Designing a Minibinder for the Nucleotide-Binding Protein PINc

The target is PINc, a bacterial nucleotide-binding protein. The site is a mostly helical surface with an adjoining loop, where nonpolar side chains lie among polar and charged ones.

Target sequence: MLDTNIVVSGLIWGGVPRQLLTWARDGRVTLYTSSALLDELADVLSRDKFAELLESQELSPTFLMQRYGMLAKLVTPQPIERTVRDVDDDVVIATALAAQADIIVTGDNDLLVLHPWQGIQILNATSALNICTTGSQGSAAPVQVAG

Starting binder, 70 residues: SPEEEEQAEFQRMFERFEAAMKAGDEEAARRIFKEAVRRVKKASEQVKHWYPVFKLAYLLFLKKLAKARQ

Predicted complex (target, then binder):
Amino acid sequence: MLDTNIVVSGLIWGGVPRQLLTWARDGRVTLYTSSALLDELADVLSRDKFAELLESQELSPTFLMQRYGMLAKLVTPQPIERTVRDVDDDVVIATALAAQADIIVTGDNDLLVLHPWQGIQILNATSALNICTTGSQGSAAPVQVAG
Amino acid sequence: SPEEEEQAEFQRMFERFEAAMKAGDEEAARRIFKEAVRRVKKASEQVKHWYPVFKLAYLLFLKKLAKARQ
Repeated sequence: MLDTNIVVSGLIWGGVPRQLLTWARDGRVTLYTSSALLDELADVLSRDKFAELLESQELSPTFLMQRYGMLAKLVTPQPIERTVRDVDDDVVIATALAAQADIIVTGDNDLLVLHPWQGIQILNATSALNICTTGSQGSAAPVQVAG
Repeated sequence: SPEEEEQAEFQRMFERFEAAMKAGDEEAARRIFKEAVRRVKKASEQVKHWYPVFKLAYLLFLKKLAKARQ
């Protein structure tokens, strides 16, 4: 799972977040998303700050949404059981549970401090890339990443 | 394949949507948006991402129209 800020960074800027998206395109990892996360991405890309930036680079916010929508698989989150963490709360975690994801990739310290959470790794982009690299060398199965 | 054809159908609908918006044809854009929403509800999971794509494009179009009418 990639949080919205990681997705935006990968779509617009590059670096390690871009490498994660490239690996999803190549089938090395499986990305998951939800309607709520896609709505959040659309909201971010619609902001005047990003609209001006994207226009200056001759990029379309809707094209970026189309690219990400083709890369990630849509899942429908279900209510989290009470015996788990507070649900007031984190669309990223709910989506990762519905996808049965191996990894949540985020820069949000409030999420990072939960690592590990119910068998799900919560990592920054660099740490996630390192794990996917190691898994790629030693495993044929795609890593499931929630975004 | 049926999935590739479904994707192509949404792509063509989006192109008509973009054309209507570029022309400033609010009625046509609204009509196409409503059809896109209706069709995506019945569509396979692989094209469900088209819903937020149409929403974003329509939101940006409406913002542009509102600004031009100030």

All structures and binding outcomes here are computed, and none is measured in an experiment.

The binder meets the target mainly through its third helix. Binder Lys48, His49 and Trp50 rest against target Leu74, Gly69 and Gln66, respectively, and binder Pro52 and Val53 lie on target Met65. Further along, binder Leu56 sits among target Ala42, Leu45, Ser46, Pro61 and Thr62. Each round mutates the best binder so far, called the reference.

Round 1. Does changing Phe14 to Tyr and Leu56 to His hurt or help binding?

Result: It is predicted to hurt, and the reference stays. Binder Phe14, on the first helix, grazes target Thr62 and Gln66, while binder Leu56 fills the patch around target Ala42 and Pro61. The mutant cannot be placed reliably. Polar histidine may suit that patch poorly, though either mutation could be responsible.

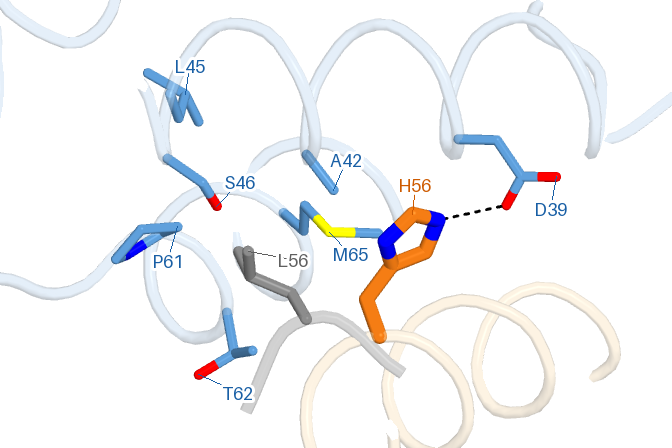
Leu56 to His near target Ala42, Ser46, Pro61 and Thr62, with the old side chain gray, the new one orange and target residues blue. These views use one predicted model apiece and draw its polar contacts as dashes; a bond that most other predictions lack is treated as absent in the text.

Round 2. Could Glu45 to Leu with Lys63 to Arg weaken the interaction?

Result: Unlikely; the pair is expected to strengthen it, and both are kept. Binder Glu45 only brushes target Leu74, whereas leucine packs against it, a plausible nonpolar gain. At the helix's other end, arginine preserves lysine's hydrogen bond to the backbone of target Ser46. Neither mutation can take sole credit.

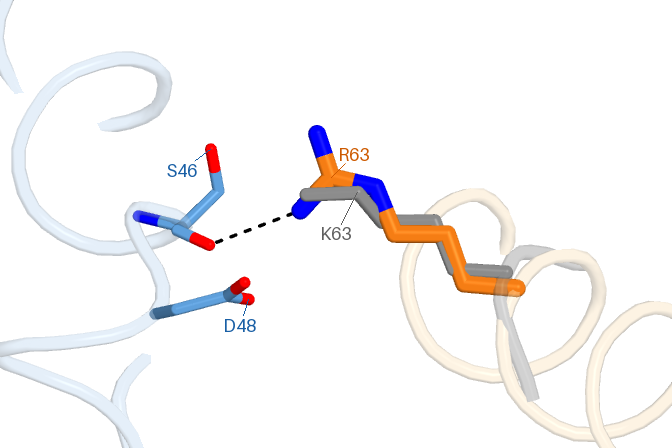
Lys63 to Arg, with target Ser46 and Asp48.

Round 3. Would Phe14 to Leu with Ala57 to Leu be a step backward?

Result: Yes, predicted binding worsens greatly, and both are dropped. In the reference, binder Phe14 touches target Gln66 and binder Ala57 touches target Thr62. No dependable complex emerges for the mutant. Leucine may be too bulky for alanine's space, and losing the aromatic ring may add to the cost.

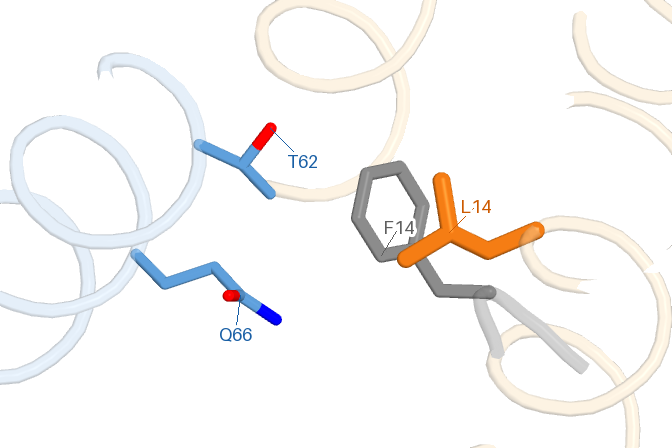
Phe14 to Leu, with target Thr62 and Gln66.

Round 4. Should we worry that Gln7 to Val with Arg63 to Trp might wreck binding?

Result: Yes, binding is predicted to be far worse, so the reference stands. Binder Gln7 only skims target Met70, but binder Arg63 bonds to the backbone of target Ser46. The mutant's placement is uncertain. Rigid tryptophan may be unable to supply that bond, although valine's part is unresolved.

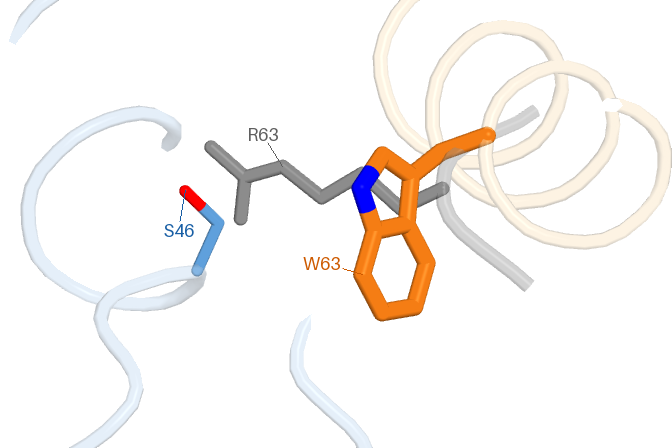
Arg63 to Trp, with target Ser46.

Round 5. With His49 to Asn and Lys55 to His, does the binder hold the target less or more avidly?

Result: About equally avidly, by prediction, and neither is kept. Asparagine stays against target Gly69 and adds a hydrogen bond to its backbone, while histidine gives up lysine's salt bridge to target Asp39. Binder Gln11 and Gln46 also gain contacts with target Gln66 and Leu74, respectively. The gains and the loss may cancel.

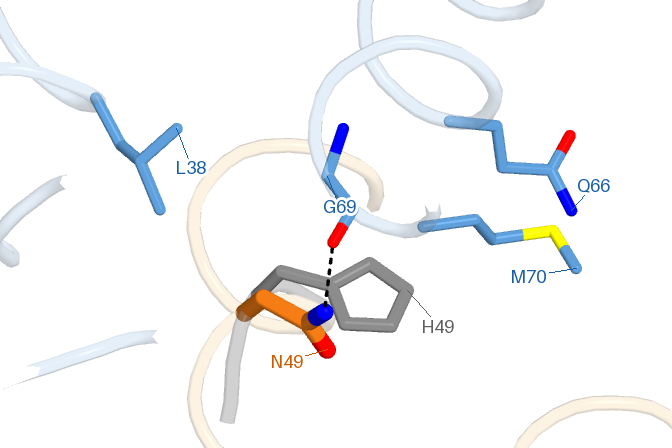
His49 to Asn, with target Gln66, Gly69 and Met70.

Round 6. Is Met21 to Ala with Lys67 to Arg harmful or helpful?

Result: Helpful, the prediction suggests, and both join the reference. Binder position 21, on the first helix, has no lasting target contact before or after. Lys67 has none either, but Arg67 forms a salt bridge with target Asp48, and binder Phe14 now meets target Thr62. Arginine's longer reach is a plausible explanation, though it is not tested alone.

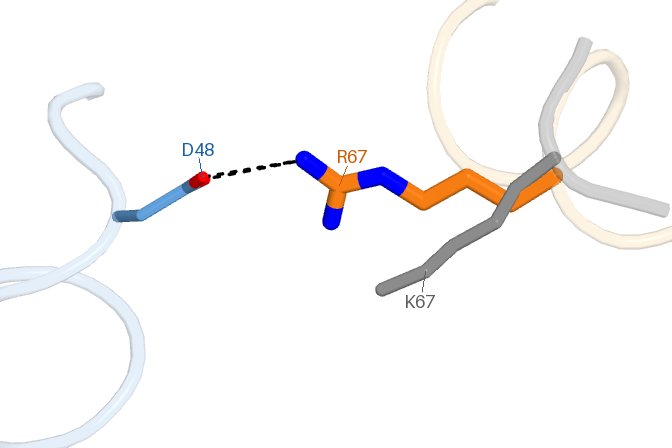
Lys67 to Arg, with target Asp48.

Round 7. Does His49 to Phe hurt or help binding?

Result: It helps predicted binding and is carried forward. Histidine rests on target Gly69 alone, whereas phenylalanine also reaches target Gln66 and Met70. Glycine's lack of a side chain leaves room on a helix surface, and the larger, less polar ring probably covers that space better.

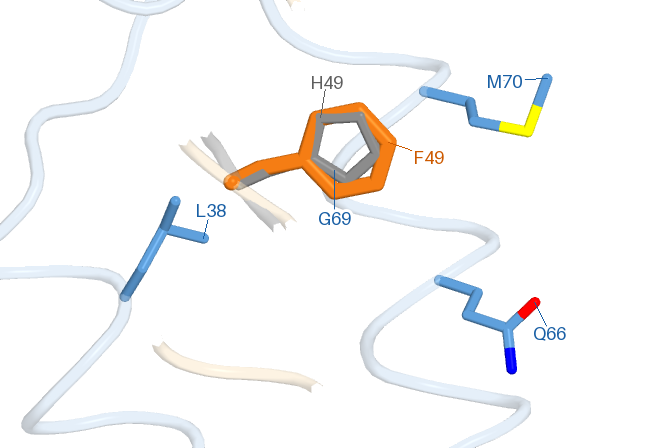
His49 to Phe, with target Gln66, Gly69 and Met70.

Round 8. Could Leu56 to Tyr with Leu60 to Lys weaken the interaction?

Result: Yes, it is predicted to weaken severely, and both are discarded. Tyrosine keeps leucine's neighbours, but lysine loses Leu60's packing on target Ser46 and Pro61. Binder Arg63 and Arg67 also lose their hydrogen bond and salt bridge. Added bulk and charge may unseat this end of the helix.

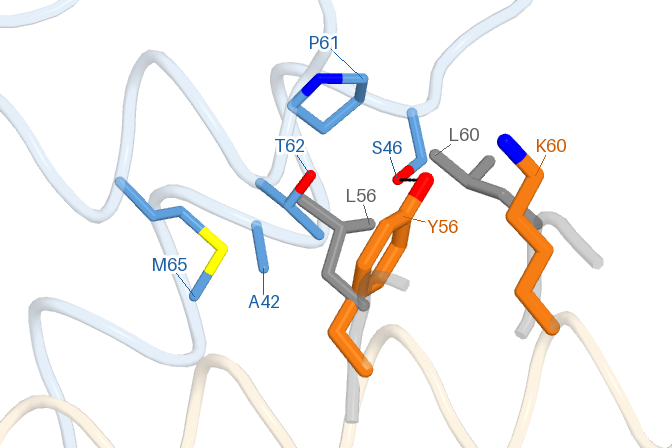
Leu56 to Tyr and Leu60 to Lys, with target Ala42, Ser46, Pro61 and Thr62.

Round 9. Would Phe49 to Asn with Val53 to Tyr set this binder back?

Result: Yes, modelled binding is far worse, and the reference holds. The binder shifts on the target. Asparagine touches target Leu74 instead of the Gly69 patch, tyrosine lies on target Met65 and Gln66, and binder Leu45 and Trp50 lose their packing. A new salt bridge from binder Lys55 to target Asp43 apparently cannot compensate. Tyrosine may crowd valine's place just as the phenylalanine anchor disappears.

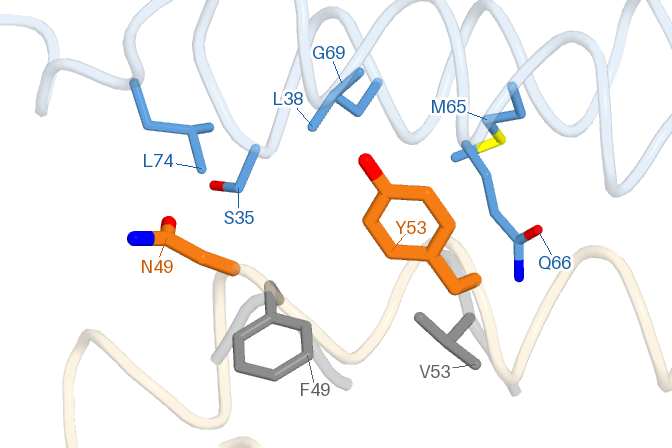
Phe49 to Asn and Val53 to Tyr, with the old binder laid onto the new pose beside target Met65, Gln66, Gly69 and Leu74.

Round 10. Is there reason to fear that Leu45 to Phe with Leu56 to Glu spoils binding?

Result: Yes, a large loss is predicted, and neither is kept. Binder Leu45 normally meets target Leu74, and binder Leu56 the patch around target Pro61. The mutant has no trustworthy bound arrangement. Burying glutamate's charge without a partner is a likely cost, though phenylalanine may contribute.

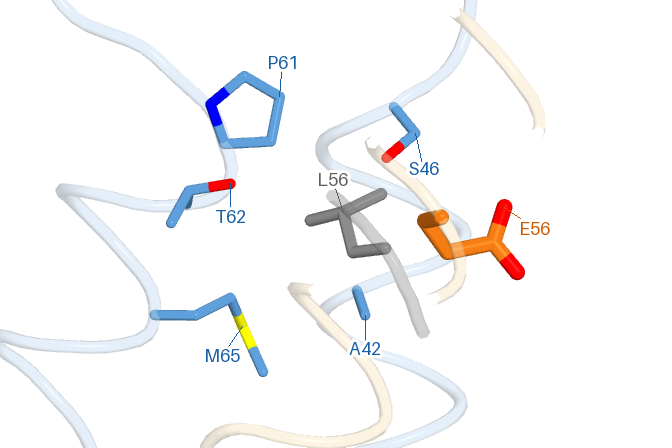
Leu56 to Glu, with target Ala42, Ser46, Pro61 and Thr62.

Round 11. Does a variant with Pro52 to Phe and Leu56 to Thr bind less or more avidly?

Result: Much less avidly, as computed, so it is set aside. Phenylalanine keeps proline's contacts with target Leu38 and Met65 and adds target Ser35 and Asp39. Threonine no longer reaches target Ala42 or Ser46, and binder Phe49 leaves target Met70. One position may be overfilled and the other underfilled.

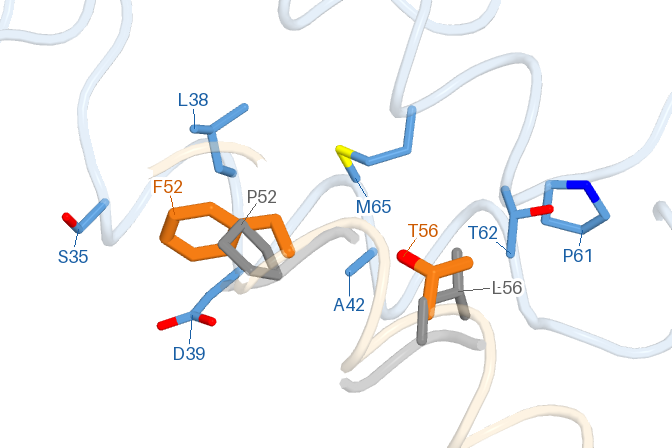
Leu56 to Thr and Pro52 to Phe, with target Leu38, Ala42, Pro61 and Met65.

Round 12. Is Lys55 to Arg harmful or helpful?

Result: Neither, according to the prediction, and lysine stays. Both side chains form a salt bridge with target Asp39. Lysine already reaches the acidic group, so arginine seems to have little to add.

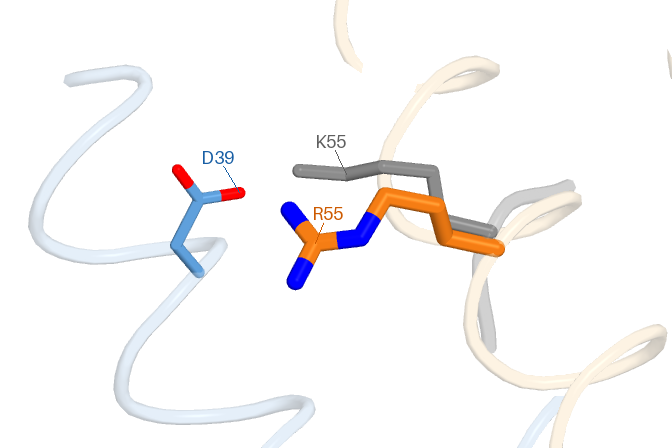
Lys55 to Arg, with target Asp39.

Round 13. Does changing Gln11 to Thr and Leu45 to Trp hurt or help?

Result: It hurts predicted binding, and both are dropped. Binder position 11 loses its faint touch on target Gln66. Tryptophan lies against target Lys73 instead of Leu74, so giving up the snug pairing of two leucines may explain some of the decline.

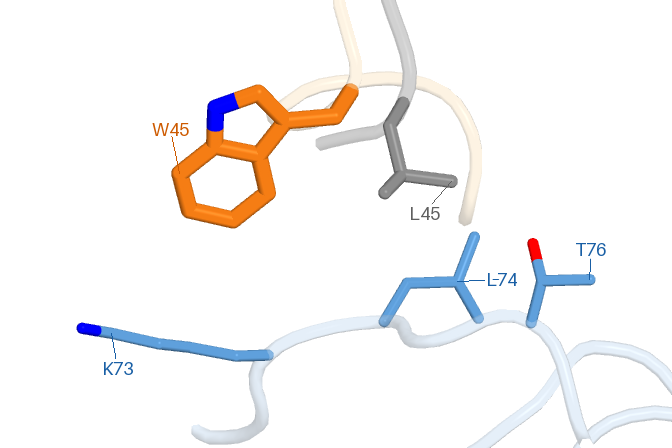
Binder Leu45 to Trp, with target Lys73, Leu74 and Thr76.

Round 14. Could Leu56 to Phe weaken the interaction?

Result: Yes, it is expected to, and leucine stays. The ring keeps leucine's contacts and adds target Leu45 and Met65. However, binder Pro52 loses target Met65, and binder Arg67 loses its bridge to target Asp48. Even nonpolar bulk here seems to disturb the fit elsewhere along the helix.

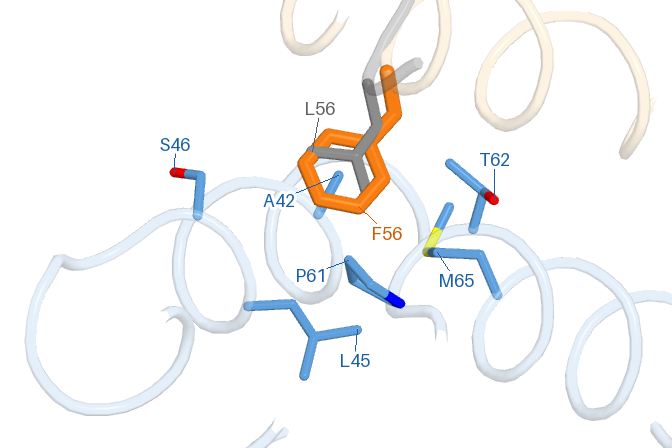
Leu56 to Phe, with target Ala42, Leu45, Pro61 and Met65.

Round 15. Would Phe14 to Leu with Val53 to Ser be a step backward?

Result: Yes, a large one in predicted binding, and the reference remains. Binder position 14 leaves target Thr62 and only grazes Gln66. Serine touches target Gln66 in place of valine's partner, Met65. Binder Phe49 and Leu56 gain packing, but Arg63 loses its hydrogen bond. Thinner nonpolar cover over the target helix may be the cause.

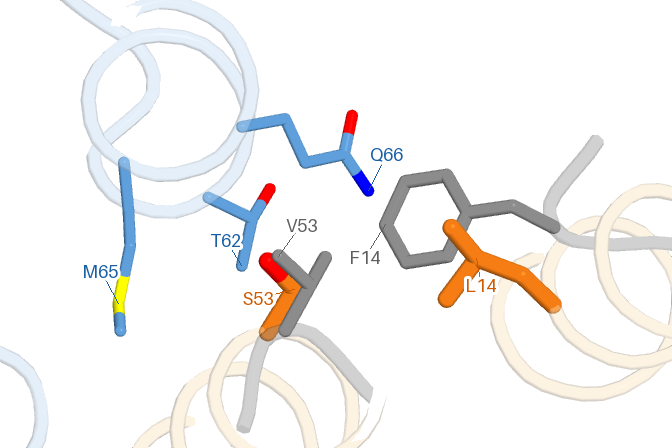
Val53 to Ser and Phe14 to Leu, with target Thr62, Met65 and Gln66.

Round 16. Should we worry that Val37 to Glu with Val47 to Leu might wreck binding?

Result: No, the pair is predicted to enhance it, and both are kept. Binder positions 37 and 47, on the second and third helices, make no lasting target contact before or after. Binder Pro52 even loses its contact with target Met65. The contacts do not explain this gain.

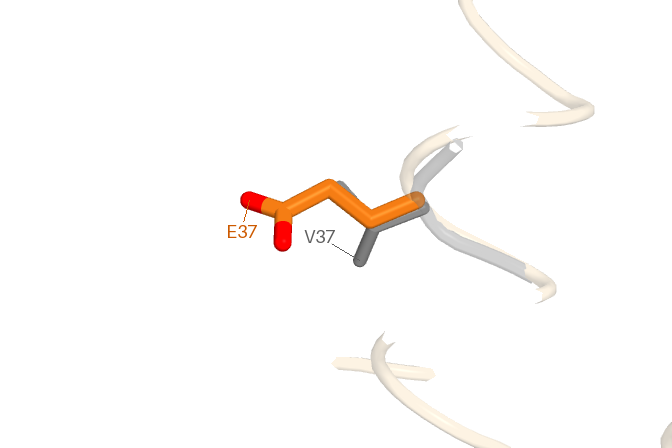
Val37 to Glu, with no target residue close enough to draw.

Round 17. Does the Ala57 to Asn variant bind less or more avidly than the reference?

Result: Far less avidly, by prediction, so alanine stays. Its methyl group just brushes target Thr62, yet with asparagine the binder cannot be placed with confidence. There may be too little room for a larger side chain, which would also fit the leucine result in round 3.

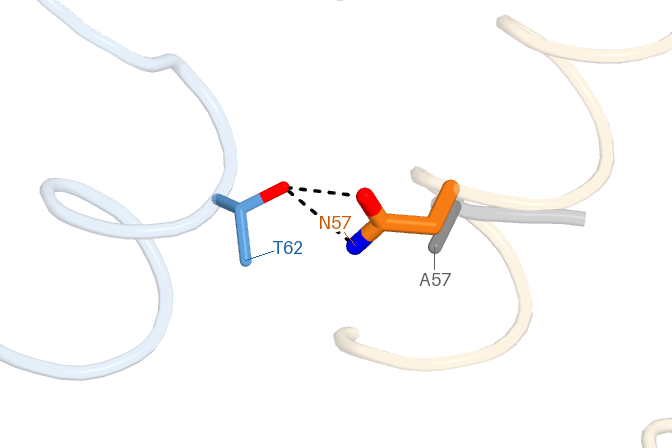
Ala57 to Asn, with target Thr62.

Round 18. Is Phe14 to Leu with Lys55 to Gly harmful or helpful?

Result: Harmful, as modelled, and neither is adopted. Leucine keeps target Thr62 but loses Gln66, glycine removes the salt bridge to target Asp39, and binder Leu56 slips off target Thr62. Glycine also tends to destabilize helices, so several costs may combine.

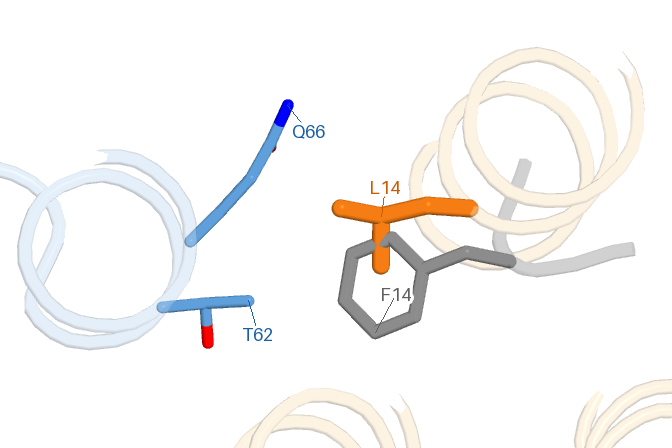
Phe14 to Leu, with target Thr62 and Gln66.

Round 19. Does changing Trp50 to Ser and Ala57 to Tyr hurt or help?

Result: It hurts predicted binding greatly, and both are rejected. Binder Trp50 rests on target Gln66, with binder Ala57 close to target Thr62. The mutant finds no convincing position on the target. Crowding at 57 is again plausible, perhaps compounded by losing tryptophan's broad surface.

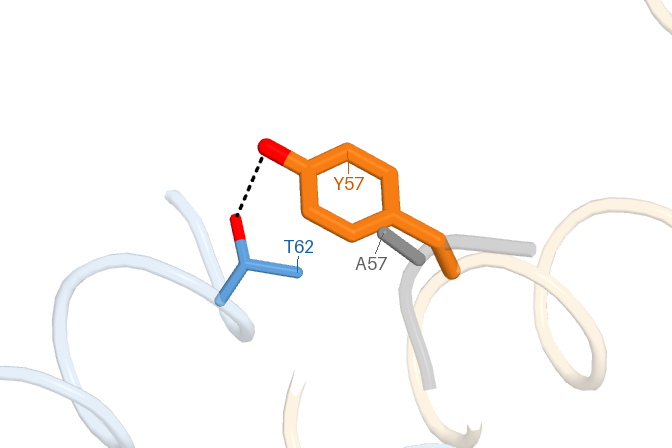
Ala57 to Tyr, with target Thr62.

The best design is the reference from round 16, predicted to bind far better than the start. It carries Met21 to Ala, Val37 to Glu, Glu45 to Leu, Val47 to Leu, His49 to Phe, Lys63 to Arg and Lys67 to Arg.

Final sequence: SPEEEEQAEFQRMFERFEAAAKAGDEEAARRIFKEAERRVKKASLQLKFWYPVFKLAYLLFLRKLARARQ

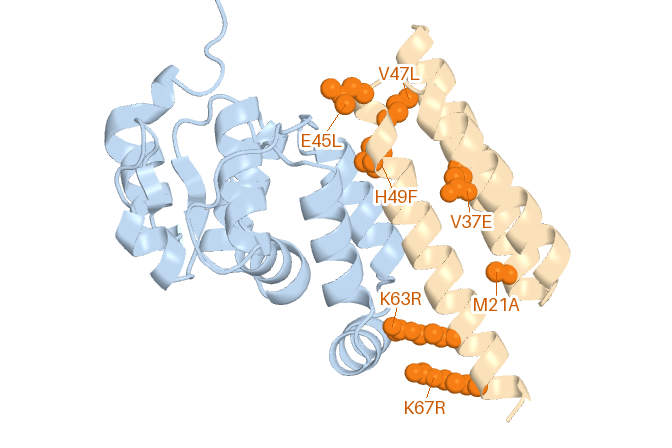
The final complex, with the target pale blue, the binder pale orange and side chains that differ from the start as orange spheres.

The predictions favor a binder helix with a closely fitted nonpolar face. Binder Phe49 over target Gly69 and Met70 is the one gain traced to a single mutation. The favored face also has leucine at 45 against target Leu74, valine at 53 against target Met65, leucines at 56 and 60 around target Pro61, and aromatic rings at 14 and 50 beside target Gln66, although most of this evidence comes from paired mutations.

Around that face, they favor long, positive side chains: lysine or arginine at binder 55 for target Asp39, a hydrogen bond donor such as arginine at 63 for the backbone of target Ser46, and arginine at 67 for target Asp48. They argue most consistently against enlarging binder Ala57 or replacing binder Leu56 with an aromatic, polar or charged residue. Avoid bulk that gains local contacts at the expense of the fit along the rest of the helix.